Client: The target is a DUF1573 domain-containing protein from an unclassified Alistipes, possibly a single domain of it. The site spans several strands and neighbouring loops.

Target sequence: MHGSTDTLRFGRLGSGEIAVLRFQLENTSAKPLVILSTQRSCGCISLDHDAQPLAPGQARTLEMTFDSRGEYGWQLKRMDLILSGAQKPLRIFVEADIE

Starting nanobody: QVQLVESGGGPVEAGGSLRLSCAASGRNLDRYSFAWFRQAPGKEREFLSVLYPGGDRYSIADSVKGRFTMSRDPAKITVYLQMNGLKPEDTAVYYCAAGVTGGGRGARRPERYDDWGQGTQVTVSS

Predicted structure:
């Protein structure tokens, strides 16, 4: 991720590609972290997650999928992760340039 | 120039899984994209997937979405294609290819890849 953990940059894609980007989610808190749900700005993005708690100090590799069918030009999408014990969602942006 | 050697093909029952390997050797391997293509008898070469430099990002063709995934050995330049839920229509020769591509539509075109392996046969029985 470019200098920030809140943006996943897919780069240039051809329309119709199903792109996958692997990234790390780290629990920097003192309590177990659970992804309770996700909310997304577009059905074109999805995150594979389960309800298994992430222990304090641990990290988990997640995969963000971008389905670029029907998309053209610069795209900025948003996914909010609803986390256990958190007051605010963790907001992840997904950026791609579709040609 | 990059030399590529595929392995891991063979016969498999429908519903089964295979993991294809592509061992790469050459200079500046970290600058290359690596792709998998397949070619069934009498058909055109079909794009399956591309792994971009760095290894954290790949694209997969819609036709194999949810069944095939791509990865890399972080210690070596060996690229993998994990194939699950295999069907008779997956029977083909599978090719690994390497090129310097910037992504986009060009990444799916065979002519954008300079170096190719010899191919490995996958045969899925019903």
């Amino acid at each position: 991720m470019h200098g920030s953990t809140d943006t996943l940059r897919f780069g240039r894609l051809g329309s119709g590609e199903i792109a996958v980007l692997r990234f790390q989610l780290e629990n920097t808190s003192a309590k177990p972290l659970v992804i309770l749900s996700t909310q997304r700005s577009c059905g074109c993005i999805s995150l594979d997650h389960d309800a298994q708690p992430l222990a304090p100090g641990q990290a988990r590799t997640l995969e963000m999928t971008f389905d670029s069918r029907g998309e053209y030009g610069w795209q900025l999408k948003r996914m909010d992760l609803i986390l256990s014990g958190a007051q605010k969602p963790l907001r992840i942006f997904v950026e791609a340039d579709i040609e | 120039q990059v030399q590529l050697v595929e392995s891991g093909g063979g016969p498999v029952e429908a519903g089964g899984s295979l993991r294809l390997s592509c061992a790469a050797s050459g200079r500046n391997l970290d600058r290359y994209s690596f792709a998998w293509f397949r070619q069934a008898p009498g058909k055109e070469r079909e794009f399956l997937s591309v792994l971009y430099p760095g290894g954290d990002r790949y694209s997969i063709a819609d036709s194999v979405k949810g069944r095939f995934t791509m990865s890399r050995d972080p210690a070596k330049i060996t690229v993998y294609l994990q194939m699950n839920g295999l069907k008779p229509e997956d029977t083909a020769v599978y090719y690994c290819a390497a090129g310097v591509t910037g992504g986009g539509r060009g990444a799916r075109r065979p002519e954008r890849y300079d170096d190719w392996g010899q191919g490995t046969q996958v045969t899925v029985s019903s």

Consultant: Every structure and outcome here is computed, with no binding measurements behind it. Numbering runs sequentially along each chain, without an antibody scheme. The binder's D56 and Y58 in CDR2, and framework I60, form backbone hydrogen bonds with target R22, V20 and I18, like a paired strand. Each round is compared with the parent, the best design so far.

Client: Would R57V/Y58F lose grip on the target?

Consultant: No, its predicted grip tightens, making it the parent. V57 gives up arginine's hydrogen bond to the target F10 backbone but still rests against target F10 and L21, suitably nonpolar partners. F58 keeps its contacts with target V20 and adds packing against target R22. Binder Y52 gains a hydrogen bond to target E17, while binder K65 loses its salt bridge to target D67. This round cannot apportion credit between the changes.

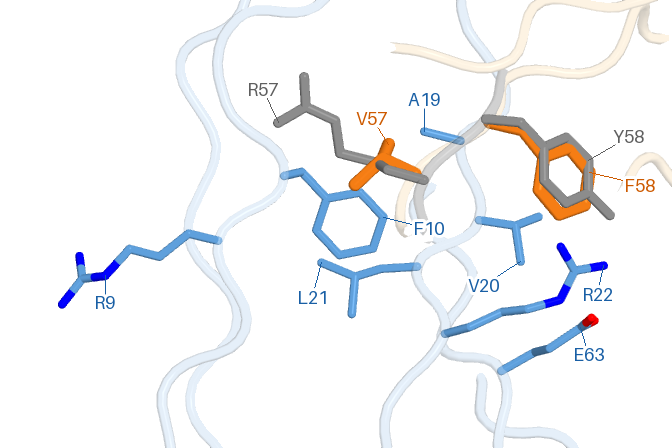
R57V/Y58F near target F10, V20, L21 and R22, with old side chains gray, new ones orange and target residues blue. These views use one predicted model apiece and draw its polar contacts as dashes; the text follows the consensus of the predictions, so the two can differ.

Client: How does binding shift, if at all, with G104R?

Consultant: It is predicted to shift downward. This CDR3 glycine grazes target R12, L13, G14, E17 and E99, whereas arginine settles against target E99. The loop may need glycine's smallness or flexibility.

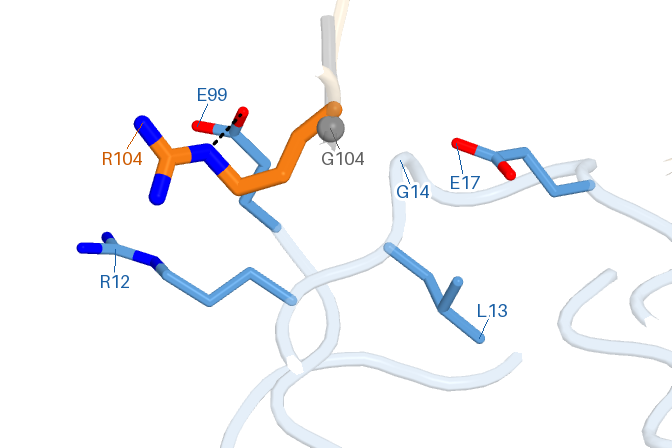
G104R near target R12, E17 and E99.

Client: Would R108L/R112A be a gain or a loss?

Consultant: A large predicted loss. Neither CDR3 arginine holds a stable target contact in the parent, yet the variant cannot be placed reliably. The contacts don't explain why.

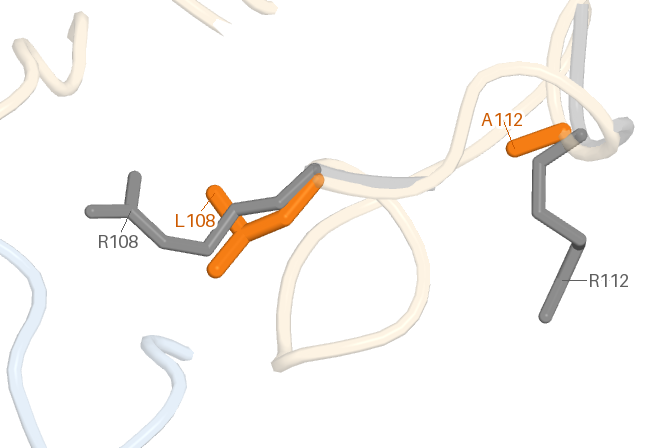
R108L/R112A overlaid on the parent's pose, with no target residue close enough to draw.

Client: Is D30G harmful or helpful to the complex?

Consultant: Harmful, as modelled. Neither residue at this CDR1 position consistently touches the target, so the cause is unclear.

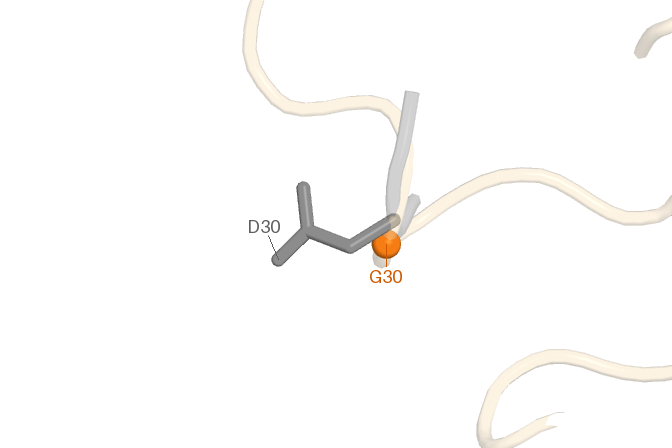
D30G, with no target residue within drawing range.

Client: Is G102R likely to gain or lose affinity?

Consultant: It is expected to gain, and becomes the parent. In CDR3, glycine has no lasting contact and arginine only brushes target R12, a like charge, which hardly explains the improvement.

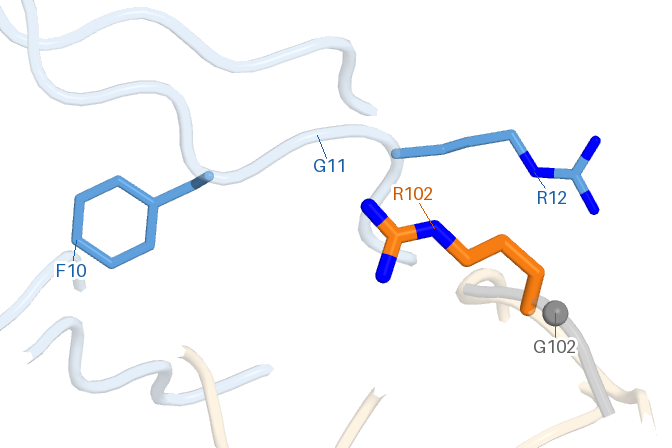
G102R near target F10, G11 and R12.

Client: Would Y52F loosen the grip?

Consultant: Yes, the predicted grip loosens greatly. This CDR2 tyrosine hydrogen-bonds to target E17; phenylalanine lacks the hydroxyl and leans on target L13 instead. Binder D62 also loses its packing against target I18, and binder G104 its backbone bond to target E17. The hydroxyl, a good partner for a carboxylate, appears important.

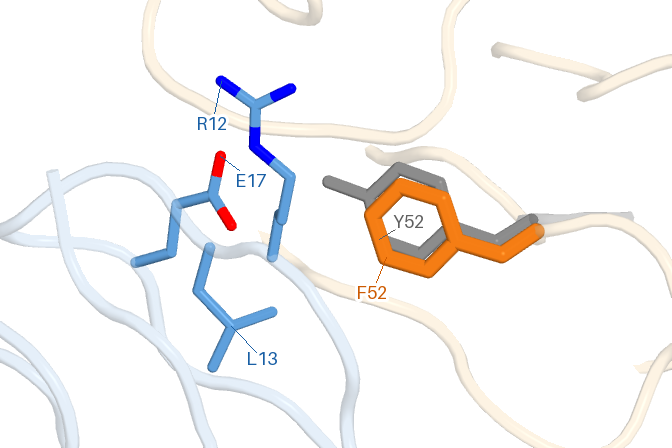
Y52F near target R12, L13 and E17.

Client: Does binding shift with F58Y?

Consultant: Predicted binding stays about the same, so the parent keeps F58. Both rings lie against target V20 and R22 with the same backbone bond, suggesting this hydroxyl matters little.

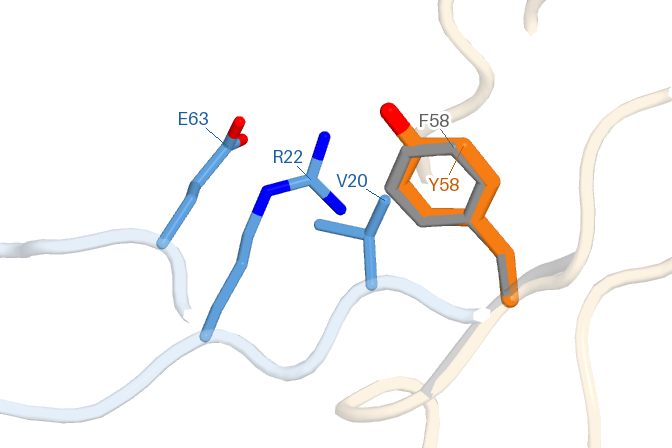
F58Y near target V20, R22 and E63.

Client: Is V57R a gain or a loss?

Consultant: A computed loss. Arginine retains the packing against target F10 and L21 and adds hydrogen bonds to the target backbone at F10 and R12, while binder K65 regains its salt bridge. Compact valine may suit this nonpolar patch better than a long, charged side chain. Together with F58Y, this points to valine as the useful change in the first round.

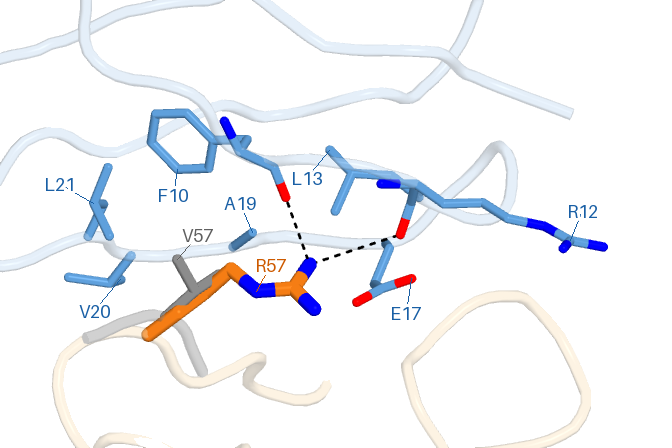
V57R near target F10, R12 and L21.

Client: Does R112E help or harm the complex?

Consultant: It is predicted to harm it. Neither side chain engages the target steadily. Binder I60 stops packing against target I18, and binder G104 trades its backbone bond to target E17 for one to target R12. An indirect effect through CDR3's shape is possible.

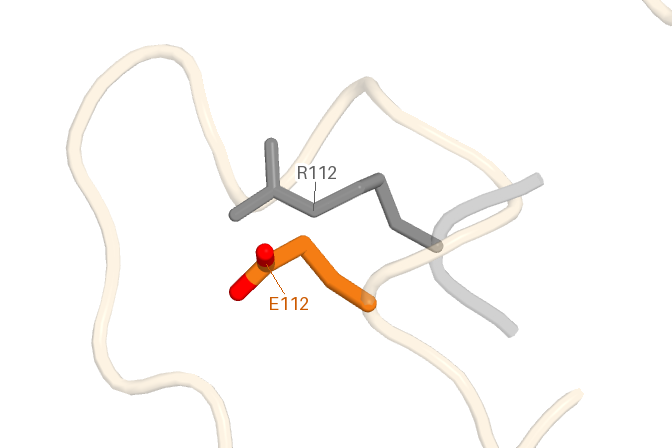
R112E, with no target residue near enough to show.

Client: Assess whether S59N gains or loses affinity.

Consultant: It is expected to lose heavily. This CDR2 serine nestles against target E17 and hydrogen-bonds to it; with asparagine, no dependable binding arrangement emerges. The larger side chain may not fit.

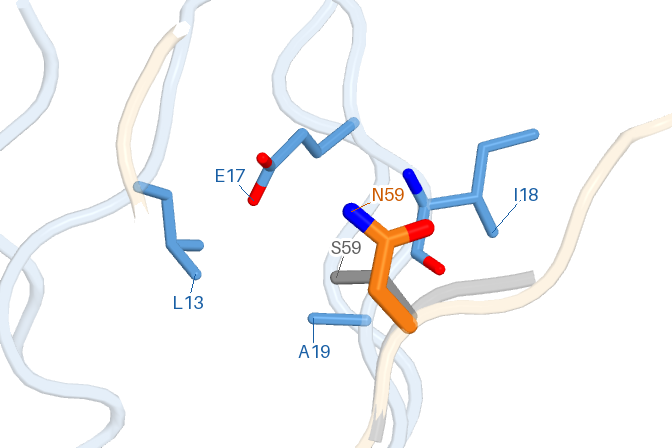
S59N near target L13, E17, I18 and A19.

Client: Would R108L alone lose grip?

Consultant: No, its modelled grip tightens, and it becomes the parent. Arginine, which in the current parent bonds to the target G16 backbone, gives way to leucine lying against target E17, perhaps along its carbon stem. Binder framework T69 gains a hydrogen bond to target R22, while binder G104 loses its bond to target E17. This casts suspicion on R112A in the earlier pair, although the parent differs.

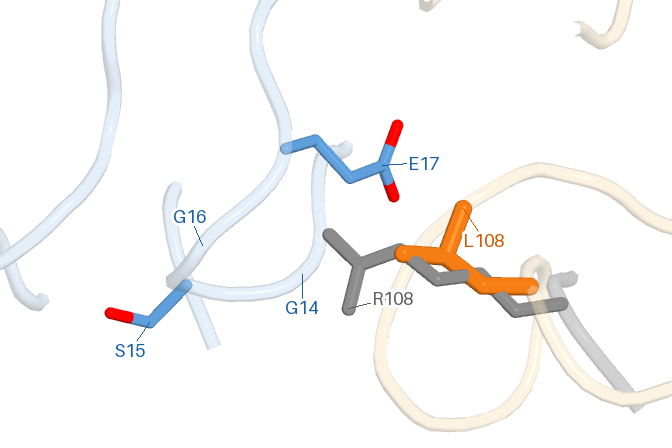
R108L near target G14, S15, G16 and E17.

Client: How does binding shift with V57A/R105E?

Consultant: Sharply downward, by prediction. Alanine still meets target F10 and L21, with less surface to offer. CDR3's R105 skims target G14 and E99, whereas glutamate makes no stable contact and might be repelled by that acidic residue. Binder D56 and T69 both lose their bonds to target R22. Either change could be responsible.

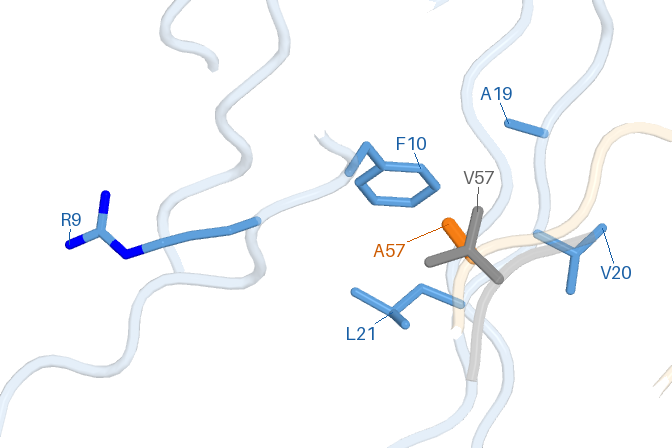
V57A near target F10, V20 and L21.

Client: Would D56Y/A107N be a gain or a loss?

Consultant: A large computed loss. In the parent, D56 pairs its backbone with target R22, and CDR3's A107 lightly touches target E17. The variant has no trustworthy placement, and the two effects cannot be separated.

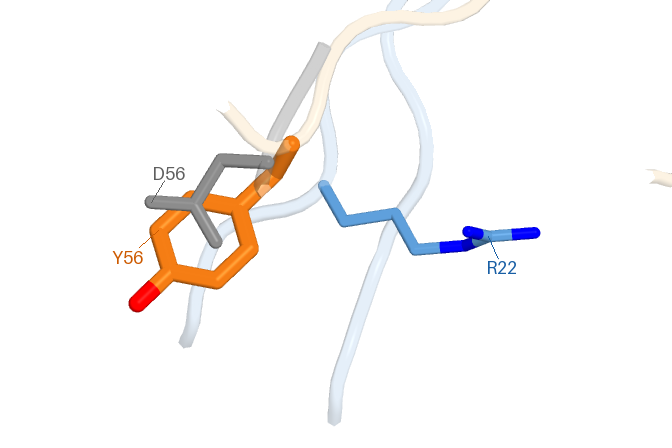
D56Y overlaid on the parent's pose, beside target R22.

Client: Is A107D harmful or helpful?

Consultant: Very harmful in the prediction. Alanine sits at the edge of target E17, and with aspartate no convincing complex appears. Repulsion between carboxylates is plausible, as is crowding, which could also apply to asparagine.

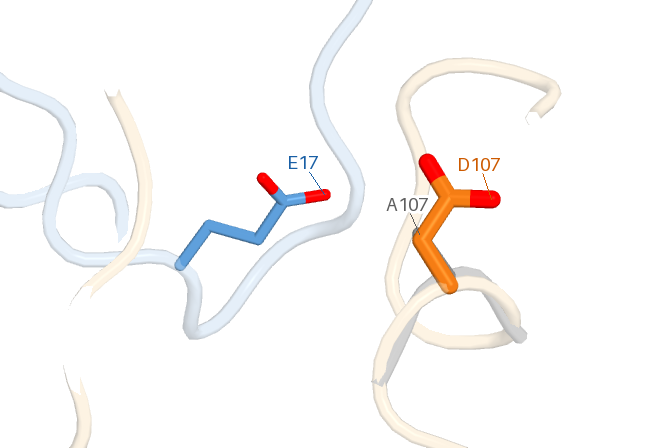
A107D overlaid on the parent's pose, beside target E17.

Client: Is F58L likely to gain or lose affinity?

Consultant: It is predicted to lose a great deal. Leucine keeps the backbone bond and packing with target V20 but no longer reaches target R22. Binder I60's packing against target I18 and binder T69's bond to target R22 also disappear. Since tyrosine is tolerated, a broad aromatic ring seems to be what matters.

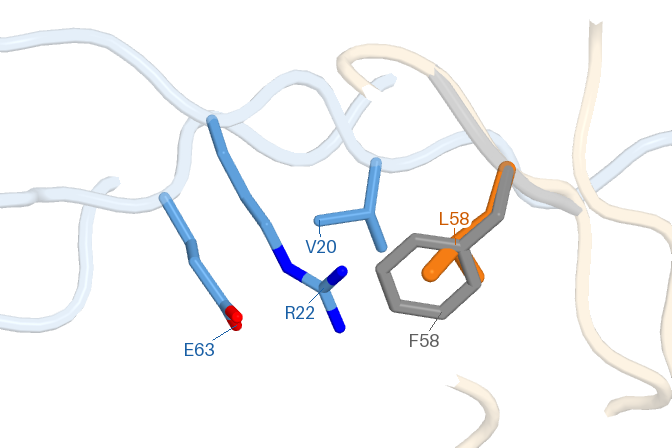
F58L near target V20, R22 and E63.

Client: Would S59H lose grip?

Consultant: Yes, its expected grip loosens severely. Serine's hydrogen bond and close fit with target E17 give way to an uncertain placement. As with asparagine, bulk may be the problem.

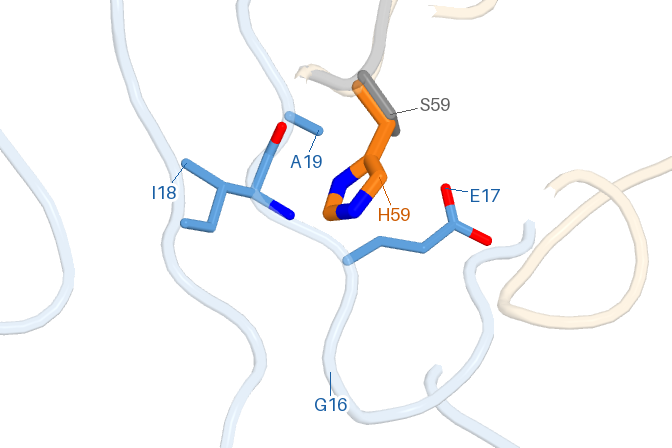
S59H overlaid on the parent's pose, near target E17 and I18.

Client: How does binding shift with S59N, now that the parent carries L108?

Consultant: Predicted binding again falls steeply. The parent's serine still bonds to target E17, and the asparagine variant again cannot be positioned with confidence, consistent with a cramped site.

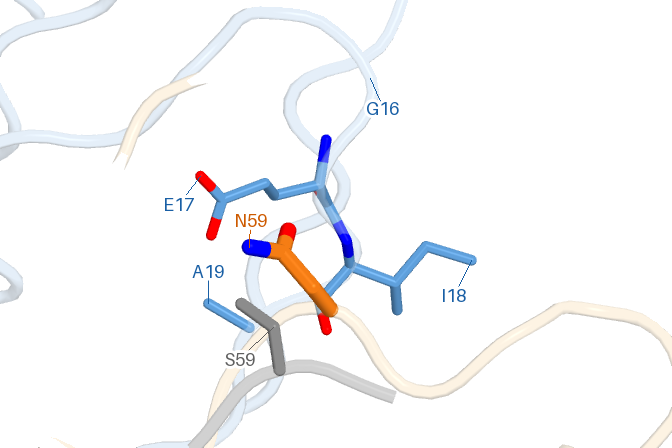
S59N overlaid on the parent's pose, near target G16, E17, I18 and A19.

Client: Which design is best overall?

Consultant: The one carrying R57V/Y58F/G102R/R108L. It is predicted to be far better than the start, with moderate confidence in its interface.

Its sequence: QVQLVESGGGPVEAGGSLRLSCAASGRNLDRYSFAWFRQAPGKEREFLSVLYPGGDVFSIADSVKGRFTMSRDPAKITVYLQMNGLKPEDTAVYYCAAGVTRGGRGALRPERYDDWGQGTQVTVSS

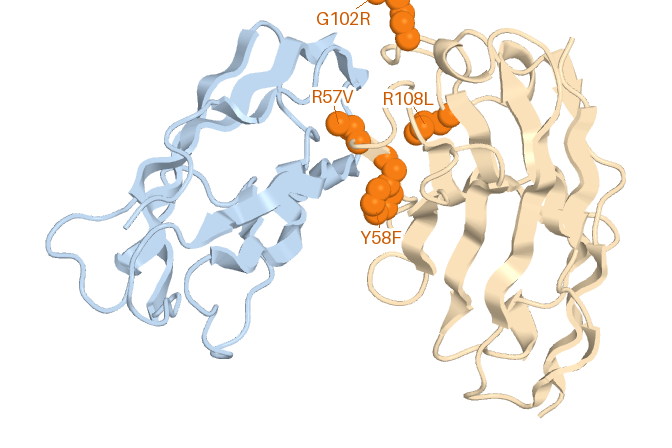
The final complex, with the target pale blue, the binder pale orange and side chains differing from the start as orange spheres.

Client: What does this target want from a binder?

Consultant: The predictions favor backbone pairing of binder positions 56, 58 and 60 with target R22, V20 and I18. Along that stretch they prefer valine at 57 against target F10 and L21, and an aromatic ring at 58 across target V20 and R22. Around target E17, they favor hydroxyls from binder Y52 and S59, alanine at 107 and leucine at 108. The framework adds support: binder D62 forms a salt bridge with target R69, binder K65 rests on target I18, and binder T69 and M70 hydrogen-bond to target R22.

In the binder, they argue against enlarging 59, putting arginine at 57 or 104, or placing an acid at 107. They also favor binder D30, R102 and R112, for reasons the contacts leave unexplained.